Client: A tyrosine sits on a helix at the heart of this site, in a transcriptional repressor from Acidobacteriota.

The target is: MTSFRADILAAFREKGIRCTSQRYGVLEYVMKSRSHPTAEQIFQAVNRSDPRASLATIYKNLHVLERAGLIQEMVLESQAVRFEANTKRHHHFVCQRCGRVEDIEWFDVPHLSIRAALGPRTVRGYELVLRGLCNACR

My starting minibinder, 68 residues long, is: SEASRRAVRYARWGLSLARNQPEPPSPEERRDLREYLEEVLKEAEQVEDEELREEYRRQIEAHLERLR

Computed backbone of the complex, before any changes:
């Protein structure tokens, strides 16, 4: 089952967000995607059904969705902005061969000794990025 | 603060967009980009780190000047 229509409409109603075709298309694509798309990938997908979309208007809709907590930026690389709709805490796995980025359900790291290296810093959280070979590339 | 962190994110998004524009943009794409960057510039004032705020302002304003 890949339809998210009811979930999207409920989310827009709950957050007080006006449902436009572009905004719906952006959220739907991000929710359907398992590849953690970039803004350009989102633009290409939305532009197929609404060719008047510009990349700038895609970013405007991403602002609205991110501010509302319906999507979030992925901070894996400093130069590439990717998005996901999974806003619960989780970790990521990155395949070093094909570049696939997969969600890993949250787990605590027991006996994390890295705190000694942090010195006087205030640490408010962590997340893991695990790197290796995915099932297809192993 | 959250407002400052959000302003940093949007500045990064705006600068990435400006660098990756298809060439040449249509008049409509150019207008949309200008409008978006103006919003980003306004939000960038909420960046608490003064050095970072000034750098984002300078870069965003340079792009806006090219879009005139």
């Amino acid at each position: 089952m890949t339809s998210f229509r009811a979930d999207i409409l409920a989310a827009f109603r709950e957050k007080g967000i006006r449902c436009t075709s572009q905004r719906y298309g952006v959220l739907e694509y991000v929710m359907k995607s398992r590849s953690h798309p970039t803004a350009e990938q989102i633009f290409q997908a939305v532009n197929r059904s609404d060719p008047r979309a510009s990349l700038a208007t895609i970013y405007k809709n991403l602002h609205v969705l991110e501010r509302a907590g319906l999507i979030q930026e992925m901070v894996l690389e400093s130069q590439a902005v990717r998005f996901e709709a999974n806003t619960k805490r989780h970790h990521h796995f990155v395949c070093q061969r094909c570049g696939r980025v997969e969600d890993i359900e949250w787990f605590d790291v027991p006996h994390l000794s890295i705190r000694a290296a942090l010195g006087p810093r205030t640490v408010r959280g962590y997340e893991l990025v695990l790197r290796g070979l995915c099932n297809a590339c192993r | 603060s959250e407002a400052s962190r959000r302003a940093v994110r949007y500045a990064r998004w705006g600068l990435s967009l400006a660098r990756n524009q298809p060439e040449p943009p249509s008049p409509e794409e150019r207008r949309d980009l200008r409008e978006y960057l103006e919003e980003v510039l306004k939000e960038a004032e909420q960046v608490e780190d003064e050095e970072l705020r000034e750098e984002y302002r300078r870069q965003i304003e340079a792009h806006l000047e090219r879009l005139r």

How do they meet?

Consultant: Every structure and effect on binding here is computed, not measured. The binder's first helix lays W13 and L17 against that tyrosine, target Y59, and its second helix adds Y36. Around them, binder R9, R12, E35 and E43 form salt bridges with target E66, E73, K60 and R67, respectively.

Client: In which direction does the binder swap R12→K/E35→Y push binding?

Consultant: Sharply downward, in the prediction. The variant has no reliable bound position. Lysine keeps the charge facing target E73, but tyrosine cannot make a salt bridge with target K60. Either swap could be responsible.

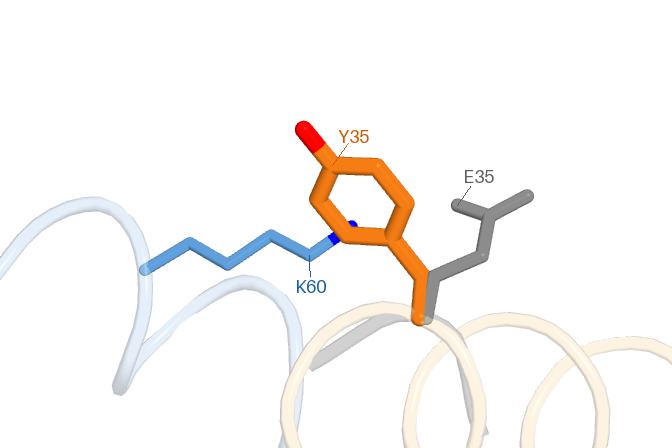
E35→Y near target K60, overlaid on the earlier pose, with the old side chain gray, the new one orange and the target blue. Only one of the repeated predictions is pictured each time, with dashes for its possible hydrogen bonds; a bond that most other predictions lack is treated as absent in the text.

Client: Does R9→I/W13→M loosen the binder's hold?

Consultant: Yes, the predicted hold is reduced. Isoleucine still touches target E73 but gives up the bridge to E66. Methionine keeps target Y59, V81 and F83 and adds H63, but loses L62, E66 and the hydrogen bond to E73. Binder R12 loses its bridge too.

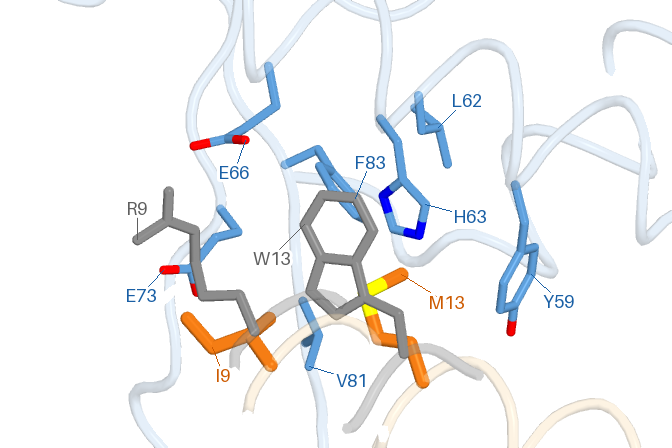
R9→I/W13→M with target Y59, E66, E73 and F83.

Client: Describe the change in predicted affinity from Y10→N/R12→N.

Consultant: It falls steeply, with no dependable pose. Binder Y10 ordinarily rests on target H63 and hydrogen-bonds to E66, while binder R12 pairs with target E73. Short, neutral asparagines probably cannot cover those roles.

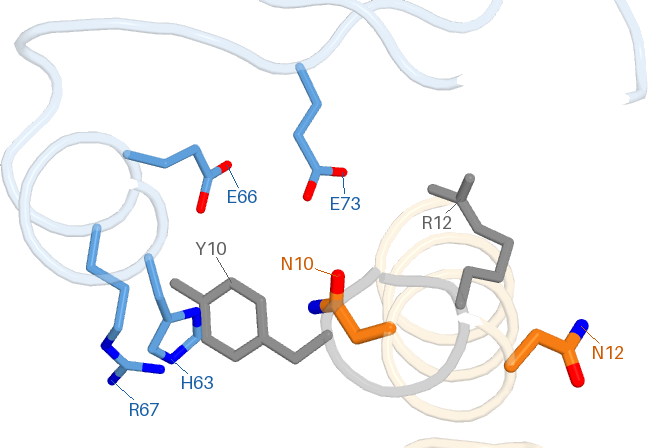
Y10→N/R12→N with target H63, E66, R67 and E73.

Client: Rank R6→Y/Y36→E against the current lead.

Consultant: The lead, still the starting design, is predicted to bind far more strongly. Its R6 lies against target R67 despite their like charges, and its Y36 covers target Y59, K60 and H63. The variant's placement is uncertain; putting a charge where that ring packs may be costly.

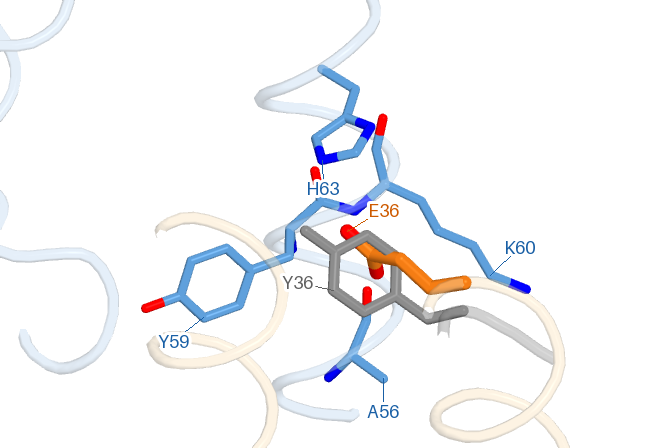
Y36→E overlaid on the earlier pose, with target A56, Y59, K60 and H63.

Client: How does Y10→L/R12→S alter recognition of the target?

Consultant: Predicted recognition worsens greatly, and no convincing complex forms. Leucine lacks the hydroxyl that bonds to target E66, and serine lacks the charge for E73. These positions again change together, so their effects cannot be separated.

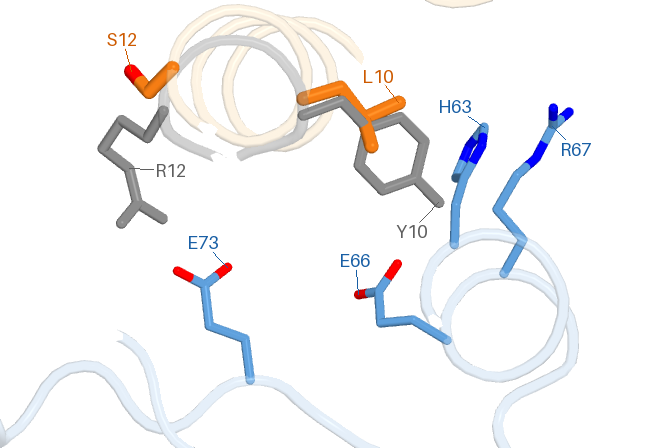
Y10→L/R12→S with target H63, E66, R67 and E73.

Client: Which way does N20→R move binding?

Consultant: Upward, in the prediction, so this becomes the current lead. The first-helix asparagine has no consistent partner, whereas arginine grazes target E40, Y59 and Q79. Attraction to acidic E40 may help, though such light contacts explain little.

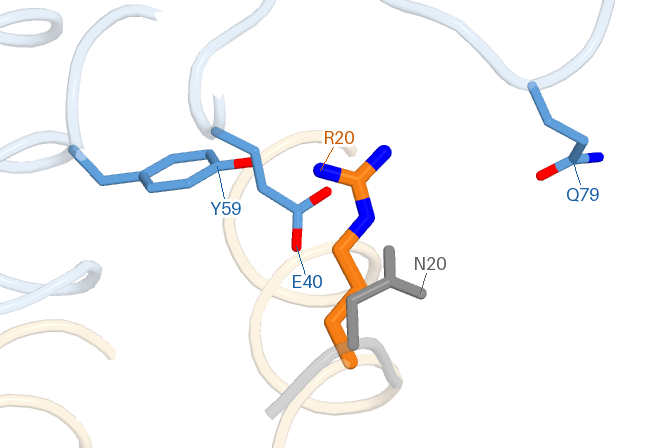
N20→R with target E40, Y59 and Q79.

Client: Does W13→K/S16→F weaken the hold?

Consultant: Yes, the modelled hold is much weaker. Lysine bridges to target E66 and E73 but abandons tryptophan's packing against Y59, L62 and F83. Phenylalanine, replacing an unengaged serine, only brushes target Y59, and binder Y10 loses its hydrogen bonds. New charge pairs apparently cannot repay those losses.

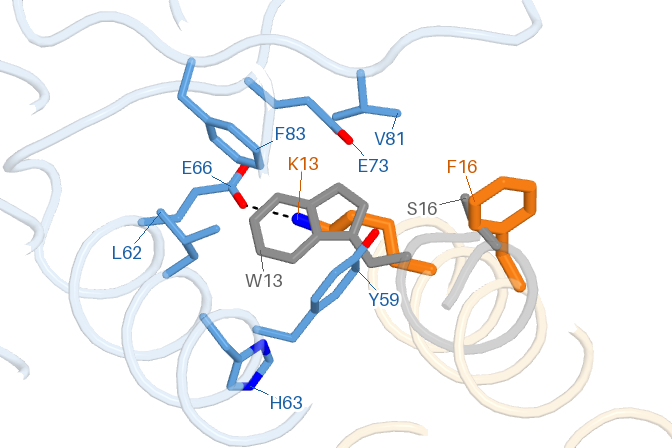
W13→K/S16→F with target Y59, L62, E66, E73 and F83.

Client: What happens to predicted affinity with R9→K?

Consultant: It holds about steady, and the lead keeps arginine. Lysine preserves both the bridge to target E66 and the contact with E73, suggesting that either long, positive side chain serves here.

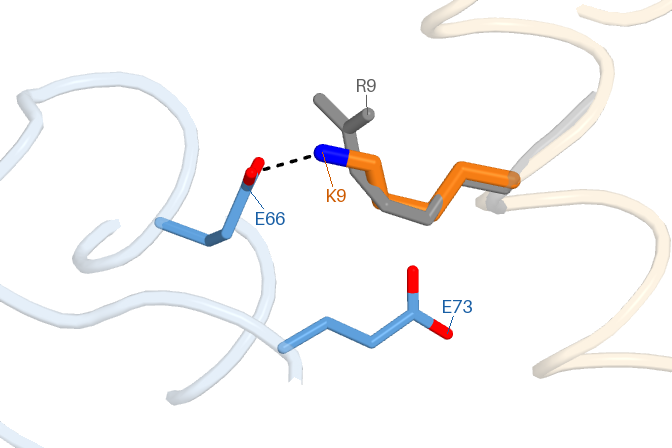
R9→K with target E66 and E73.

Client: Which binds more strongly, Y36→R or the current lead?

Consultant: The lead, by a wide predicted margin. Its tyrosine lies against target Y59 and K60, while the variant finds no settled position. Arginine may be repelled by K60 as well as packing less well.

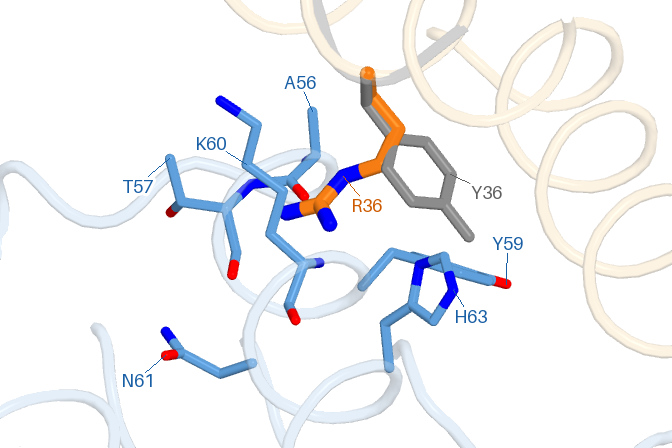
Y36→R overlaid on the earlier pose, with target A56, Y59, K60 and H63.

Client: How does S16→A/L17→A/E28→Q affect recognition?

Consultant: Predicted recognition improves, and all three swaps join the lead. Binder A16 skims target Y59, and binder A17 keeps Y59 while giving up leucine's contacts with L55 and A56. On the binder's second helix, Q28 hydrogen-bonds to the backbone of target R52, where glutamate has no lasting contact. Glutamine's amide can donate such a bond, which may help, but no swap is isolated.

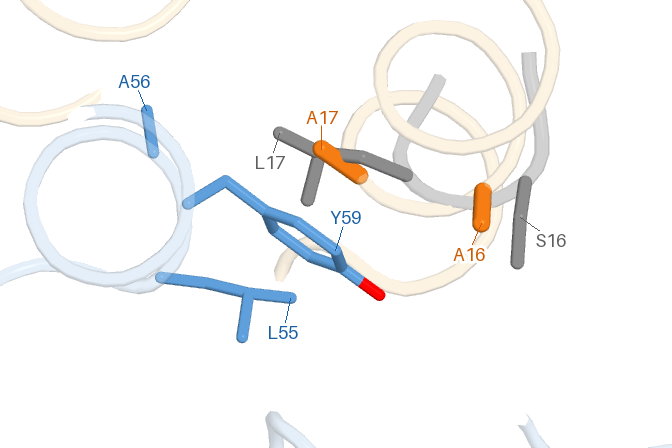
S16→A/L17→A with target L55, A56 and Y59.

Client: In which direction does W13→F/A16→F/Q28→A push binding?

Consultant: Far downward, by the prediction, leaving no trustworthy pose. Binder F13 lacks the ring NH that tryptophan offers target E73, and binder A28 cannot reproduce glutamine's bond to target R52. The bulk at position 16 may also crowd target Y59.

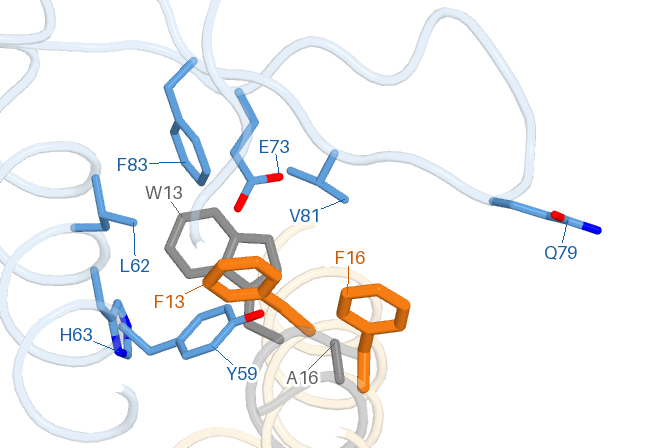
W13→F/A16→F with target Y59, L62, E73 and F83.

Client: Does Y36→L/A44→L reduce the hold?

Consultant: No, the predicted hold becomes firmer, making this the current lead. Binder L36 keeps target Y59 and K60 and adds A56. Target H63 gains packing from binder R6 and a hydrogen bond from binder E43, although binder Y10 loses its bond to target E66. Leucine plausibly fits this patch more snugly. Position 44 stays out of steady contact, but could act through the binder's fold.

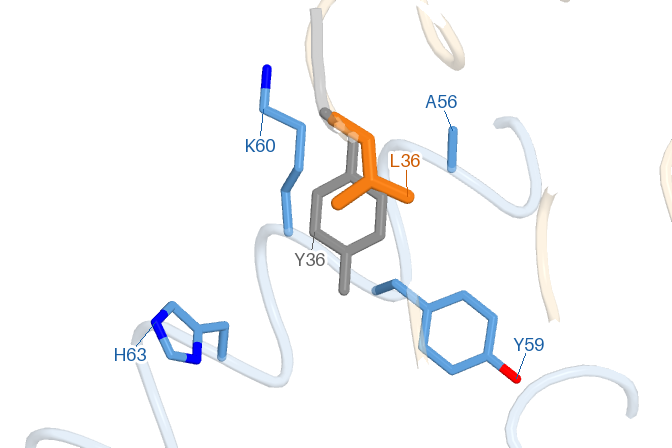
Y36→L with target A56, Y59, K60 and H63.

Client: Describe what R9→Y does to predicted affinity.

Consultant: It drops sharply. Tyrosine still touches target E73 but forfeits the bridge to E66. Binder R12 also loses its bridge, and binder W13 its contact with target E66. Since lysine is tolerated here, positive charge seems to be the important property.

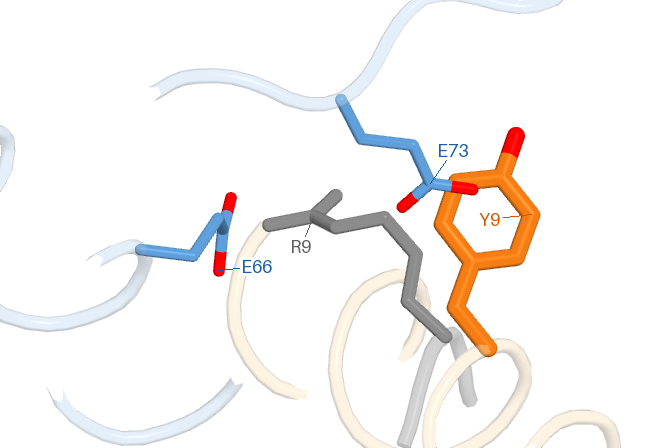
R9→Y with target E66 and E73.

Client: Rank R6→K/L36→N against the current lead.

Consultant: The lead is expected to bind much more strongly, and the variant cannot be placed reliably. Lysine retains the charge of binder R6, which lies against target H63 and R67. Polar asparagine is the likelier problem, since it removes leucine's nonpolar cover for target A56, Y59 and K60.

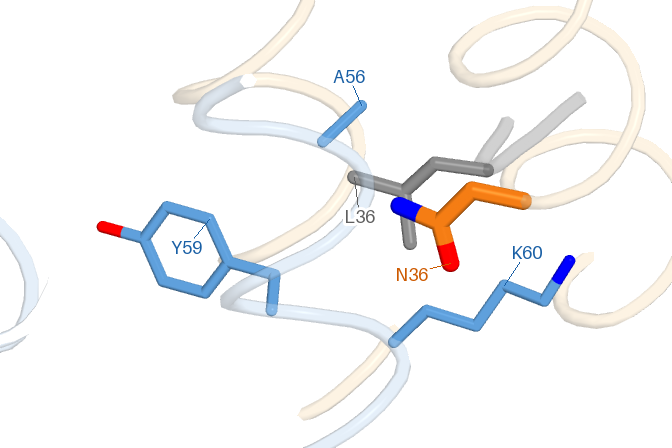
L36→N with target A56, Y59 and K60.

Client: How does A17→W alter recognition?

Consultant: Modelled recognition becomes far worse, with no clear bound arrangement. Alanine sits directly against target Y59. Leucine also fits there in earlier designs, but tryptophan's rigid double ring is probably too large.

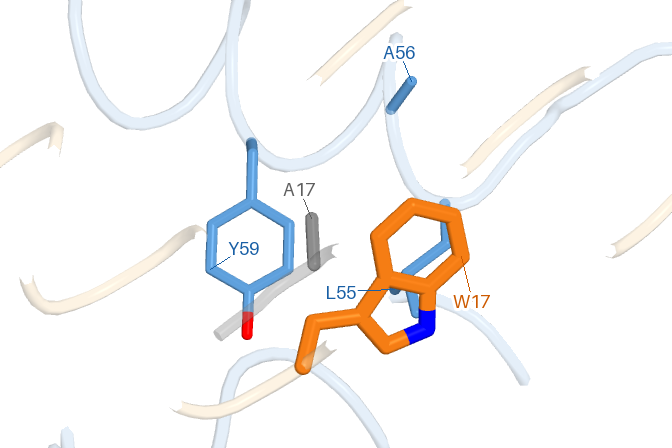
A17→W with target L55, A56 and Y59.

Client: Which way does R6→F/R9→I send binding?

Consultant: Steeply downward, in the prediction. Phenylalanine removes the like-charge pairing with target R67 and trades contact with H63 for E66. Isoleucine scarcely reaches target E66 and E73, and its missing salt bridge may outweigh any relief from repulsion.

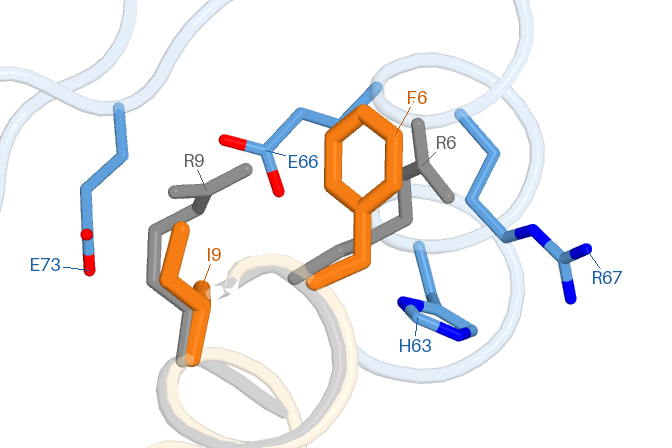
R6→F/R9→I with target H63, E66, R67 and E73.

Client: Does A17→G/R20→L/E35→D loosen the hold?

Consultant: Yes, the predicted hold is greatly reduced, and the pose is unresolved. Glycine removes the methyl group against target Y59 and may destabilise the binder's helix. Leucine removes the charge near target E40, and aspartate shortens the reach toward target K60. Any of these could contribute.

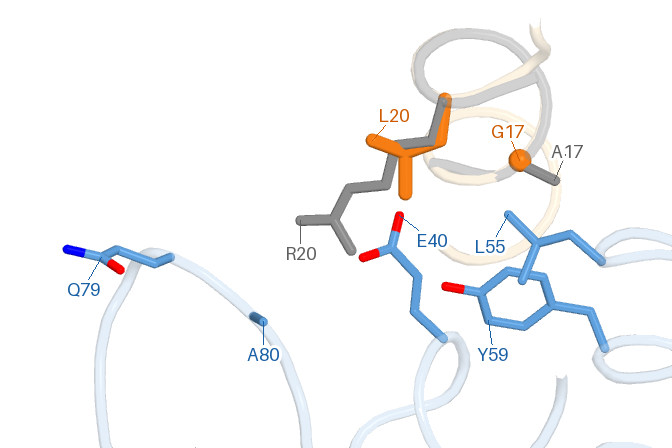
A17→G/R20→L overlaid on the earlier pose, with target E40, L55, Y59 and Q79.

Client: How does predicted affinity change with R6→Y/R9→K/L36→I?

Consultant: It falls a long way. Lysine bridges to both target E66 and E73 and is tolerated alone in an earlier lead, so suspicion rests on the others. Tyrosine keeps target R67 but exchanges H63 for E66, while isoleucine keeps target A56 and loses Y59 and K60. Branching nearer the backbone may spoil leucine's fit.

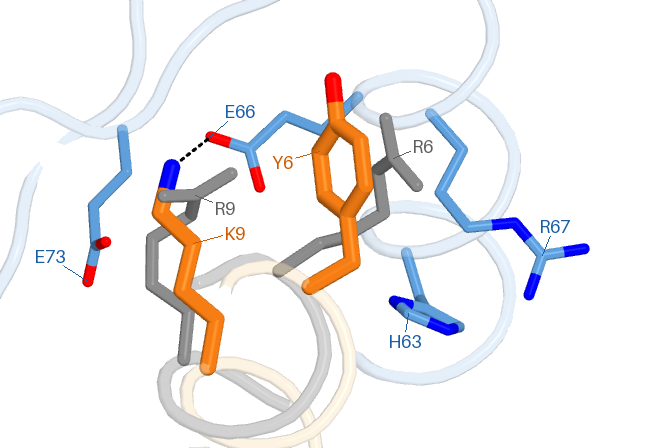
R6→Y/R9→K with target H63, E66, R67 and E73.

Client: Which binds more strongly, Y10→L or the current lead?

Consultant: The lead, according to the prediction. Leucine still meets target H63, but binder E43 loses its hydrogen bond there, and binder E39 its bridge to target K60. Binder E2 also comes close to the similarly charged target E66. The tyrosine ring may help align the helices on the target.

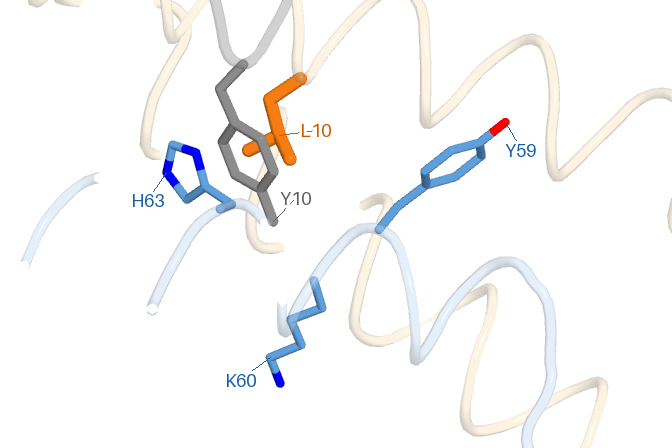
Y10→L with target Y59, K60 and H63.

Client: Which design comes out best overall?

Consultant: The one carrying S16→A/L17→A/N20→R/E28→Q/Y36→L/A44→L. It is predicted to bind far better than the start, with a confidently modelled interface.

Its sequence is: SEASRRAVRYARWGLAAARRQPEPPSPQERRDLRELLEEVLKELEQVEDEELREEYRRQIEAHLERLR

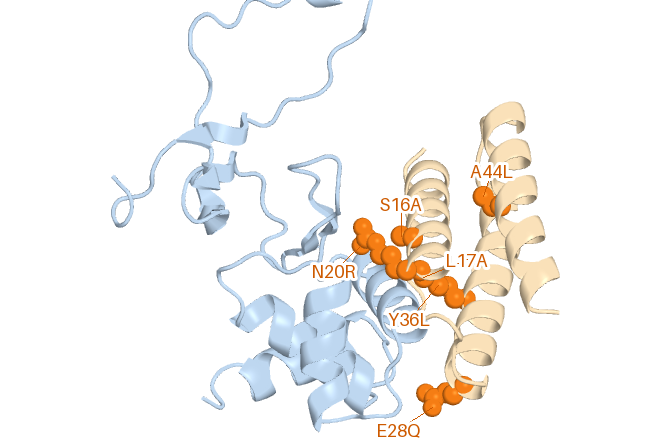
The whole final complex, with the target pale blue, the binder pale orange and side chains that differ from the start as orange spheres.

Client: What does this target want from a binder?

Consultant: The predictions favor a close-fitting nonpolar centre around target Y59. Binder W13 spans target Y59, L62, H63 and F83 while hydrogen-bonding to E73. Binder L36 covers target A56, Y59 and K60, and alanines at binder positions 16 and 17 sit beside the tyrosine.

Around that centre, they favor complementary charge and hydrogen bonds: arginine or lysine at binder position 9 for target E66, arginine at 12 for target E73, and arginine at 20 near target E40. Binder E35 and E39 pair with target K60, binder Y10 and E43 meet target H63, and binder Q28 and D32 bond to target R52 and S54.

They argue against tryptophan at binder position 17, an uncharged residue at 9, leucine at 10, and charged or small polar residues at 36. Replacing binder R6, R12, W13 or E35 also fares poorly, though always alongside other swaps, so their individual importance is less certain.